The target is a DUF5133 domain-containing protein from Streptomycetaceae, and the sequence shown may be just one domain of it.

Target sequence: MLLAHPAVLEELLRRYDELTAGRGEDAQEANRRLEDVSYTLCVTTGTRDIASALVTARERLRRPAPETASAALS

The binder is a helical minibinder of 92 residues, which starts as: SELDRLFEETPRKLDRLFREGGAEAAAIFLSFLDFIDENPAAMEKDSEESDEEFVRSFLGGQTVASEALRDLHYEAFLARVKFLKAARRASQ

Predicted complex (target, then binder):
């Protein structure tokens, strides 16, 4: 399946968390940015919904070396 | 639909971009996120010509290792802009 670069996933998750936790002074702009980040997470993780995208991205970041990642996560 | 097609095509283009461009492609991709955030008016336009100009404008400011890699960035980011605009229209 598709593998996004870890630095991309880390930054997308950081932006997602920031937008959901603190909506700043312009709620309409914050919603647009949240939609953009959410769609970007979906396409970079190869998923079609944000819940799956978040799980996939977070799981990949818990495995810093792809060739040994499955051995470390159980 | 256009959104369904973009949902299937865009991840493949991004995956190839990241595999071939590595850390450089990741950095450029993240800079494009900032460029989109800084240019909301461009994202409100609804024409293929505006999408192409938007992506070209961004990539013109980037240093890319080869013309082949630059073409790959262009295709991936154009698909991404079209995807984001189509998704926004569907949510309205």
């Amino acid at each position: 399946m598709l593998l996004a670069h870890p630095a991309v996933l880390e930054e997308l998750l950081r932006r997602y968390d920031e937008l959901t936790a603190g909506r700043g002074e312009d709620a309409q702009e914050a919603n647009r940015r949240l939609e953009d980040v959410s769609y970007t997470l979906c396409v970079t993780t190869g998923t079609r919904d944000i819940a799956s995208a978040l799980v996939t991205a977070r799981e990949r970041l818990r495995r810093p070396a792809p060739e040994t990642a499955s051995a470390a996560l159980s | 639909s256009e959104l369904d097609r973009l949902f299937e095509e865009t991840p493949r283009k991004l995956d190839r971009l990241f595999r071939e461009g590595g850390a450089e492609a990741a950095a450029i991709f993240l800079s494009f996120l900032d460029f989109i955030d800084e240019n909301p008016a461009a994202m409100e336009k609804d024409s293929e010509e505006s999408d192409e100009e938007f992506v070209r404008s961004f990539l013109g400011g980037q240093t890319v290792a080869s013309e082949a890699l630059r073409d790959l960035h262009y295709e991936a980011f154009l698909a991404r802009v079209k995807f984001l605009k189509a998704a926004r229209r569907a949510s309205q």

The target's site combines helical surfaces with adjoining loops. Leu2, Val8, Tyr39, Thr40 and Val43 offer surface to pack against, while Glu11, Arg15, Arg32, Arg33, Glu35, Asp36 and Arg48 supply charge. The binder meets this site with helices 1, 2 and 5.

All structures and outcomes here are computed predictions, plausible but untested by experiment. Each variant makes substitutions in the incumbent, the best binder so far, and is compared with it.

True or false: relative to the starting design, D4E, A87I, R88W and S91E together would favor binding.

Prediction: False; they are expected to disfavor it. In the incumbent, binder Asp4 and Arg88 form salt bridges with target Arg48 and Asp36, respectively. Binder Ala87 rests on target Tyr39, which binder Ser91 only grazes. The variant has no reliable placement on the target. Extra bulk on helix 5 may be responsible, but no single substitution can be blamed.

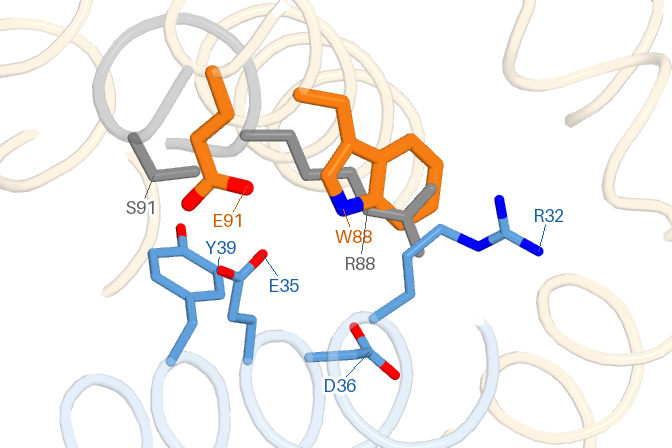
R88W and S91E, with old side chains in gray, new ones in orange, and target Arg32, Glu35, Asp36 and Tyr39 in blue. Throughout, dashed lines are the polar contacts of just the one model drawn; the text follows the consensus of the predictions, so the two can differ.

Is the variant with D15Y, A23S, D37Y and A87R predicted to bind more strongly?

Prediction: No, it appears to bind far more weakly. Binder Asp15 originally hydrogen-bonds to the backbone of target Leu3, and binder Asp37 pairs with target Arg15. Binder Ala23 and Ala87 lie by target His5 and Tyr39. The larger side chains may crowd the interface, though the variant's position is too uncertain to tell.

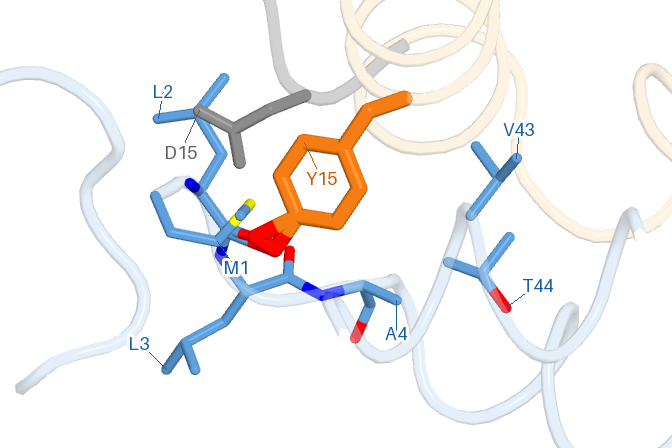
D15Y beside target Leu2, Leu3, Ala4 and Val43.

Does the D37I variant still hold onto the target as well as before?

Prediction: Yes, about as well in the model. Binder Asp37, on helix 2, forms a salt bridge with target Arg15 but sits near the like charge of target Asp36. Isoleucine removes both the attraction and the repulsion while still touching target Arg33, so the effects may cancel. The incumbent stays, as it does after any tie.

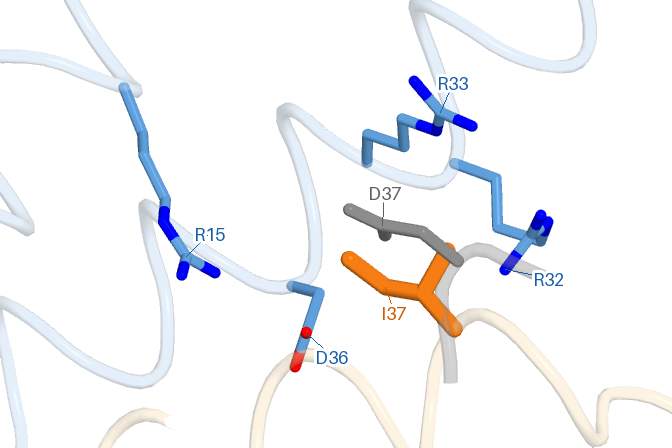
D37I among target Arg15, Arg32, Arg33 and Asp36.

Can you tell whether F83Y affects how the binder binds?

Prediction: It doesn't appear to change computed binding. On binder helix 5, either ring lies against target Tyr39 and Val43. Some packing is lost elsewhere, but the preserved aromatic contact seems sufficient, and the added hydroxyl brings no evident benefit.

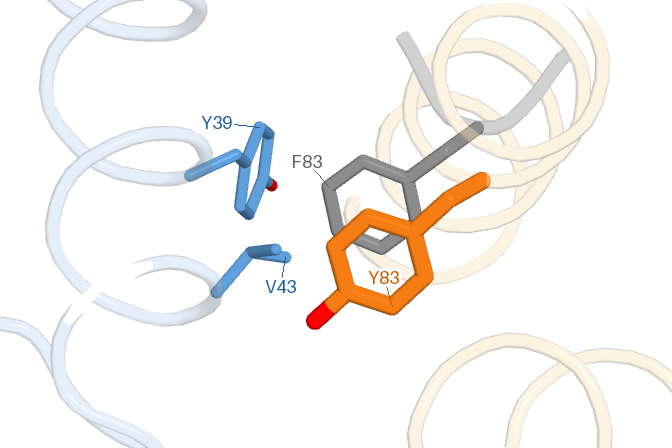
F83Y with target Tyr39 and Val43.

True or false: relative to the incumbent, D4E alone would favor binding.

Prediction: False; predicted binding is essentially unaffected. Binder Asp4, early in helix 1, pairs with target Arg48, whereas the longer glutamate finds no lasting partner. This salt bridge probably contributes little, as is common where water competes for the charges.

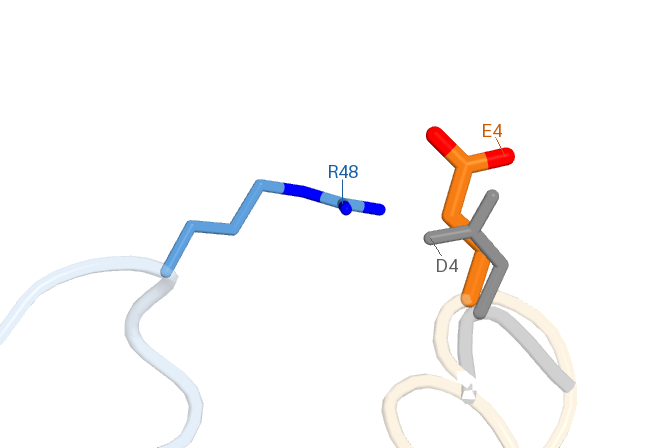
D4E with target Arg48.

Is the variant with T10K, R12L, F29I and D37H predicted to bind more strongly?

Prediction: No, it appears to bind much more weakly. In the incumbent, binder Phe29 nestles against target Val8, Thr40 and Thr44, and binder Thr10 touches target Val43. Binder Arg12 skims target Leu2, and binder Asp37 pairs with target Arg15. No dependable complex emerges for the variant. Losing the ring or bringing a charge to a nonpolar contact could each be costly.

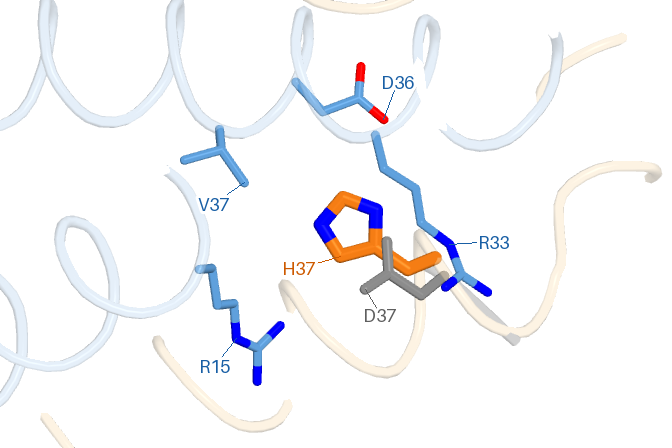
D37H, overlaid on the incumbent's pose, with target Arg15, Arg33, Asp36 and Val37.

Does the R88Q variant still hold onto the target as well as before?

Prediction: No, it is expected to hold on less well. Binder Arg88, on helix 5, forms a salt bridge with target Asp36 and lies against target Arg32 despite their like charges. With glutamine, the model cannot place the binder with confidence. This lone substitution suggests that the position matters and that glutamine engages this charged patch poorly.

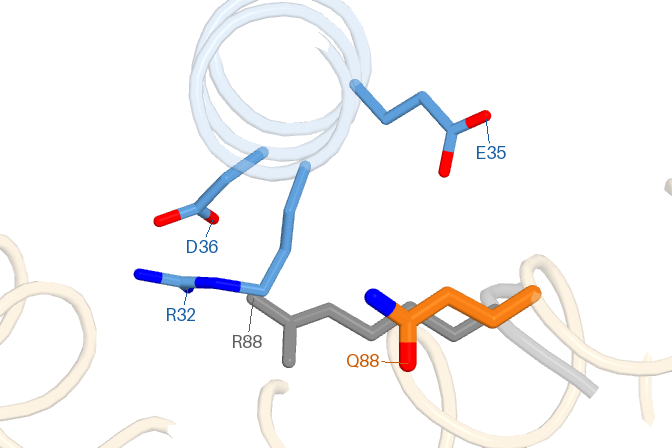
R88Q near target Arg32, Glu35 and Asp36.

Can you tell whether F7L affects binding?

Prediction: It doesn't appear to in the model. Binder Phe7, on helix 1, spreads across target Cys42, Val43, Thr47 and Arg48, and leucine keeps only the last of these. Meanwhile, binder Pro11 gains contact with target Gly46, and binder Leu14 with target Thr44, which may compensate for the smaller side chain.

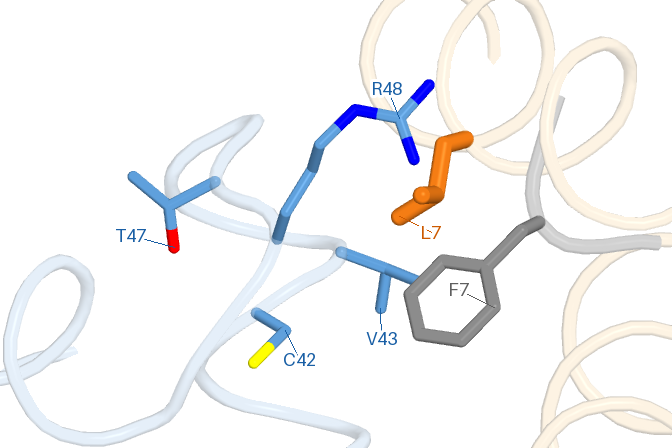
F7L beside target Cys42, Val43, Thr47 and Arg48.

True or false: relative to the incumbent, L30P would favor binding.

Prediction: False; it is predicted to disfavor binding. Binder Leu30 sits within helix 2, against target Val8 and Glu11, and the variant has no well-defined docking position. Proline offers less nonpolar reach and lacks the backbone NH needed for helical hydrogen bonding, so it may disturb both the contact and the helix.

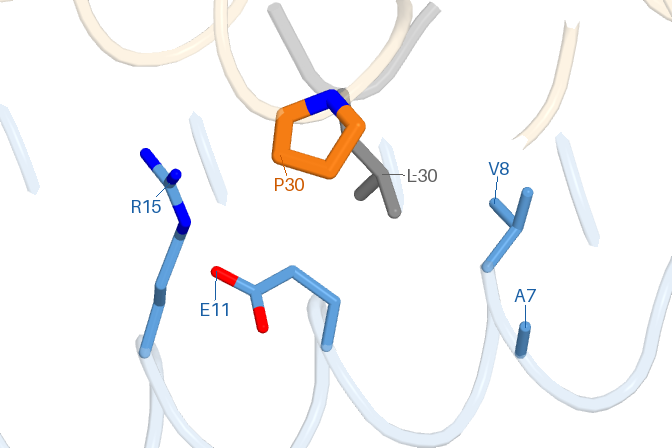
L30P with target Ala7, Val8, Glu11 and Arg15.

Is the variant with E8D, D15E, A26G and D37N predicted to bind more strongly?

Prediction: No, it appears to bind more weakly. Binder Glu8, Asp15, Ala26 and Asp37 lie by target Arg48, Leu2, His5 and Arg15, respectively, and the contacts of their replacements are uncertain. Each change is chemically modest, but glycine can loosen a helix, and lengthening binder Asp15 may spoil its hydrogen bond to the target backbone.

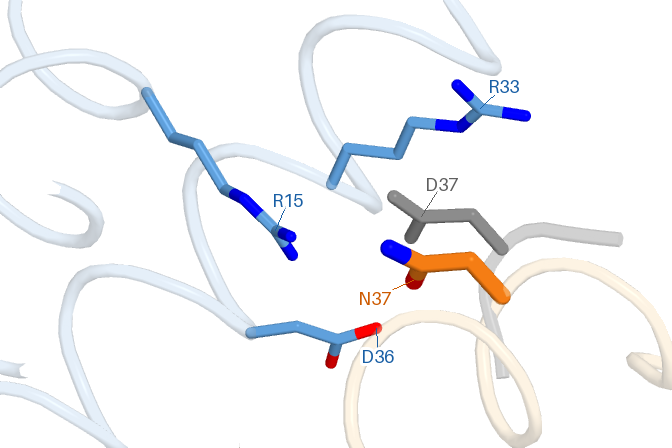
D37N near target Arg15, Arg33 and Asp36.

Does the variant with F29S, E44V, F83H and L84V still hold on as well as before?

Prediction: No, its computed hold is far weaker. Binder Phe29, Phe83 and Leu84 together cover target surface that includes Val8, Tyr39, Thr40 and Val43, while binder Glu44 has no regular partner on the target. The variant finds no convincing arrangement. Smaller or more polar side chains probably strip away hydrophobic packing, though their separate effects are unknown.

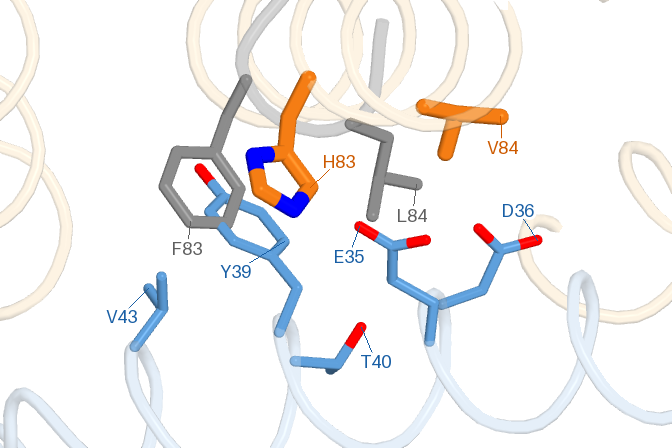
F83H and L84V with target Asp36, Tyr39, Thr40 and Val43.

Can you tell whether P11L, L14I, A26M and L33K together affect binding?

Prediction: They seem to: modelled binding weakens greatly. Binder Pro11 and Leu14 meet target Val43, binder Ala26 meets target His5, and binder Leu33 lies against target Leu12 and Arg15. Lysine could be repelled by that arginine, and methionine may not fit where alanine does. Without a trustworthy structure, both ideas remain guesses.

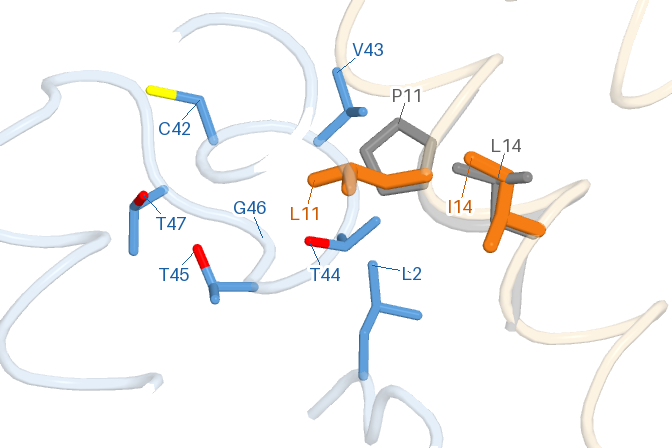
P11L and L14I, overlaid on the incumbent's pose, with target Leu2, Val43, Thr44 and Gly46.

True or false: relative to the incumbent, P11T would favor binding.

Prediction: True; predicted binding improves. Binder Pro11, on helix 1, simply rests against target Leu2 and Val43, whereas threonine forms a hydrogen bond to the backbone of that valine. The new bond plausibly explains the gain, and removing a proline may also steady the helix. P11T is carried forward in the new incumbent.

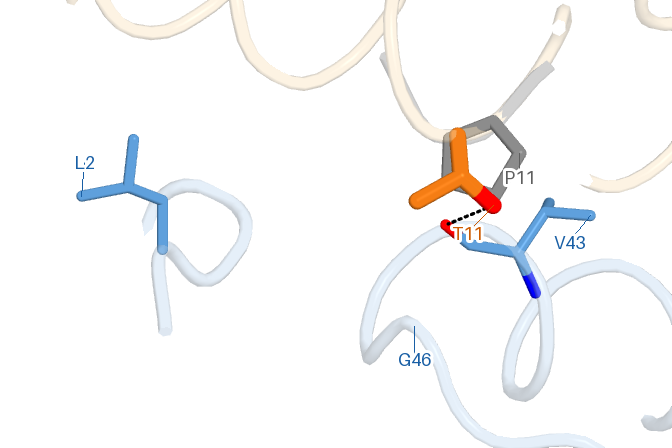
P11T beside target Leu2, Val43 and Gly46.

Is the variant with R19Q, E20T, E53A and R80H predicted to bind more strongly?

Prediction: Yes, it appears to bind more strongly. In the incumbent, binder Arg80 on helix 5 hydrogen-bonds to target Thr40, and histidine keeps such a bond while also packing against that residue. Binder Leu33 shifts from target Arg15 to the same threonine. Binder Gln19, Thr20 and Ala53 make no persistent target contact. A snugger fit around target Thr40 is thus a reasonable explanation, although R80H is not tested alone. All four substitutions are carried forward.

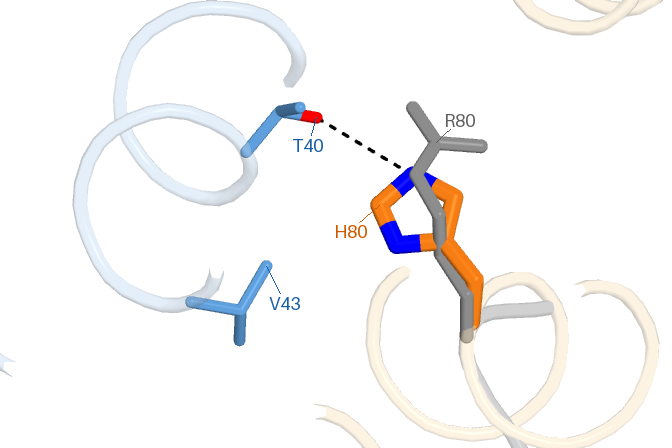
R80H with target Thr40 and Val43.

Does the E8W variant still hold onto the target as well as before?

Prediction: Yes, it is expected to hold about as well. In the current incumbent, binder Glu8 on helix 1 forms a salt bridge with target Arg48. Tryptophan merely brushes target Gly46 and Arg48, suggesting that this charge pair is also dispensable and that the large ring finds little to cover. The incumbent stays.

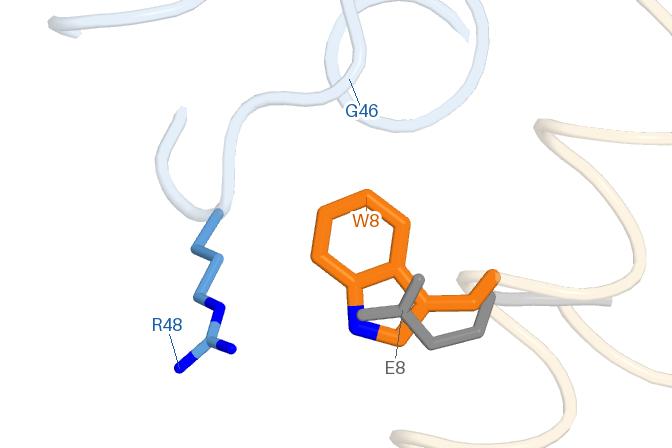
E8W near target Gly46 and Arg48.

Can you tell whether L69I, F77L, H80Y and S91A together affect binding?

Prediction: They don't appear to in the model. All lie on binder helix 5, where positions 69 and 77 make no lasting target contact and position 91 only grazes the site. Binder Tyr80 preserves the hydrogen bond and packing with target Thr40 and also reaches target Val43. Packing lost by binder Leu33 and Arg88 may offset this, and the substitutions are not kept.

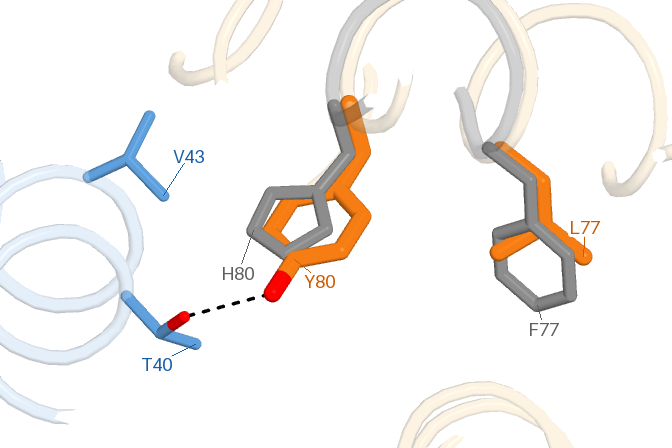
H80Y and F77L with target Thr40 and Val43.

True or false: relative to the incumbent, A23E would favor binding.

Prediction: False; computed binding is about the same. Binder Ala23, on helix 2, touches target His5, and glutamate gives up that contact without settling on another. This small contact therefore seems to matter little.

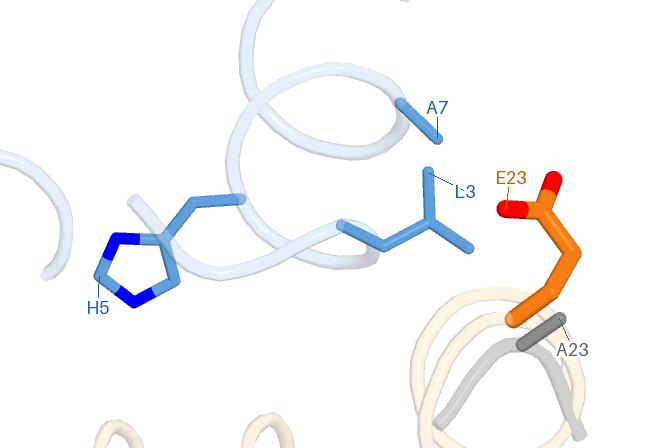
A23E beside target Leu3, His5 and Ala7.

Is the R88H variant predicted to bind more strongly?

Prediction: No, it appears comparable. Binder His88 loses the salt bridge with target Asp36, but hydrogen-bonds to target Arg32, Glu35 and Asp36 and packs against target Arg32, Glu35 and Tyr39. Read alongside R88Q, this suggests that the salt bridge can be replaced if the new side chain engages the patch well enough. The incumbent keeps its arginine.

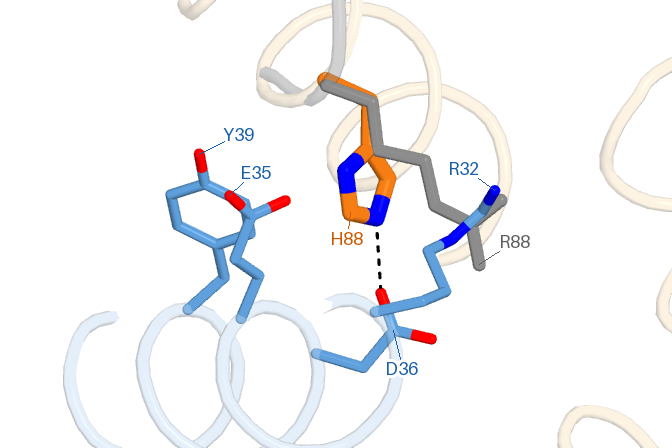
R88H among target Arg32, Glu35, Asp36 and Tyr39.

Does the variant with D15L, G22L, L30M and L33Y still hold on as well as before?

Prediction: No, it is predicted to hold on far less well. Binder Asp15 touches target Leu2, and binder Gly22 sits in a loop near target His5. Binder Leu30 and Leu33 cover target Val8, Glu11 and Thr40. The variant cannot be positioned reliably, but tyrosine may crowd the interface, and replacing a flexible glycine may strain the loop.

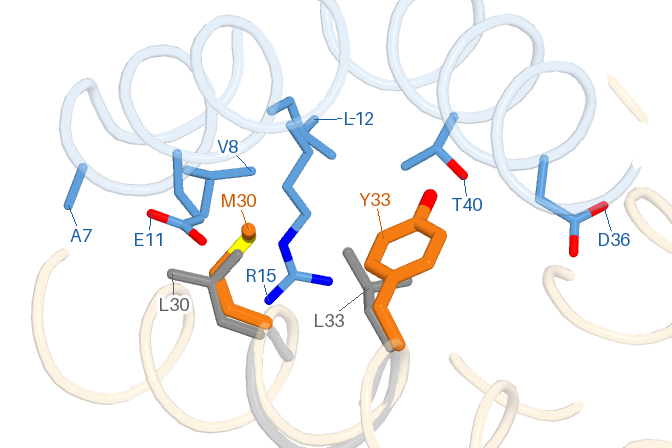
L30M and L33Y, overlaid on the incumbent's pose, with target Val8, Glu11, Leu12, Arg15 and Thr40.

The best design overall carries P11T, R19Q, E20T, E53A and R80H. Its interface is modelled with confidence, and it is predicted to bind far better than the start.

Final sequence: SELDRLFEETTRKLDRLFQTGGAEAAAIFLSFLDFIDENPAAMEKDSEESDEAFVRSFLGGQTVASEALRDLHYEAFLAHVKFLKAARRASQ

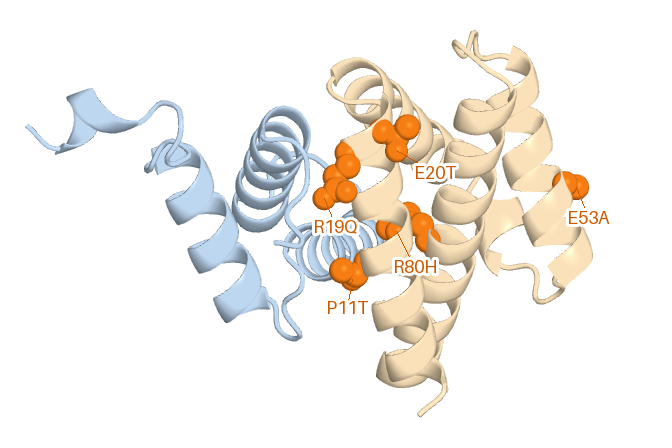
The final complex, with the target in pale blue, the binder in pale orange, and side chains that differ from the start as orange spheres.

The predictions favor a binder that covers target Val8, Tyr39, Thr40 and Val43 with nonpolar side chains, here chiefly binder Leu14, Phe18, Phe29, Leu30, Leu33, Phe83, Leu84 and the small Ala87. Tyrosine also serves at binder position 83. Within this surface they favor well-placed hydrogen bonds: threonine at binder position 11 for the backbone of target Val43, and a polar ring, histidine or tyrosine, at binder position 80 for target Thr40, though the evidence for the ring comes from combined substitutions.

At the charged rim, the predictions favor arginine or histidine over glutamine at binder position 88, facing target Asp36. Binder Asp34 retains a salt bridge with target Arg15, but its importance is untested. Binder positions 4, 7, 8, 23 and 37 each tolerate a single substitution without gaining from it. The predictions argue against proline at binder position 30, and against combinations that shrink, charge or enlarge several closely packed side chains at once.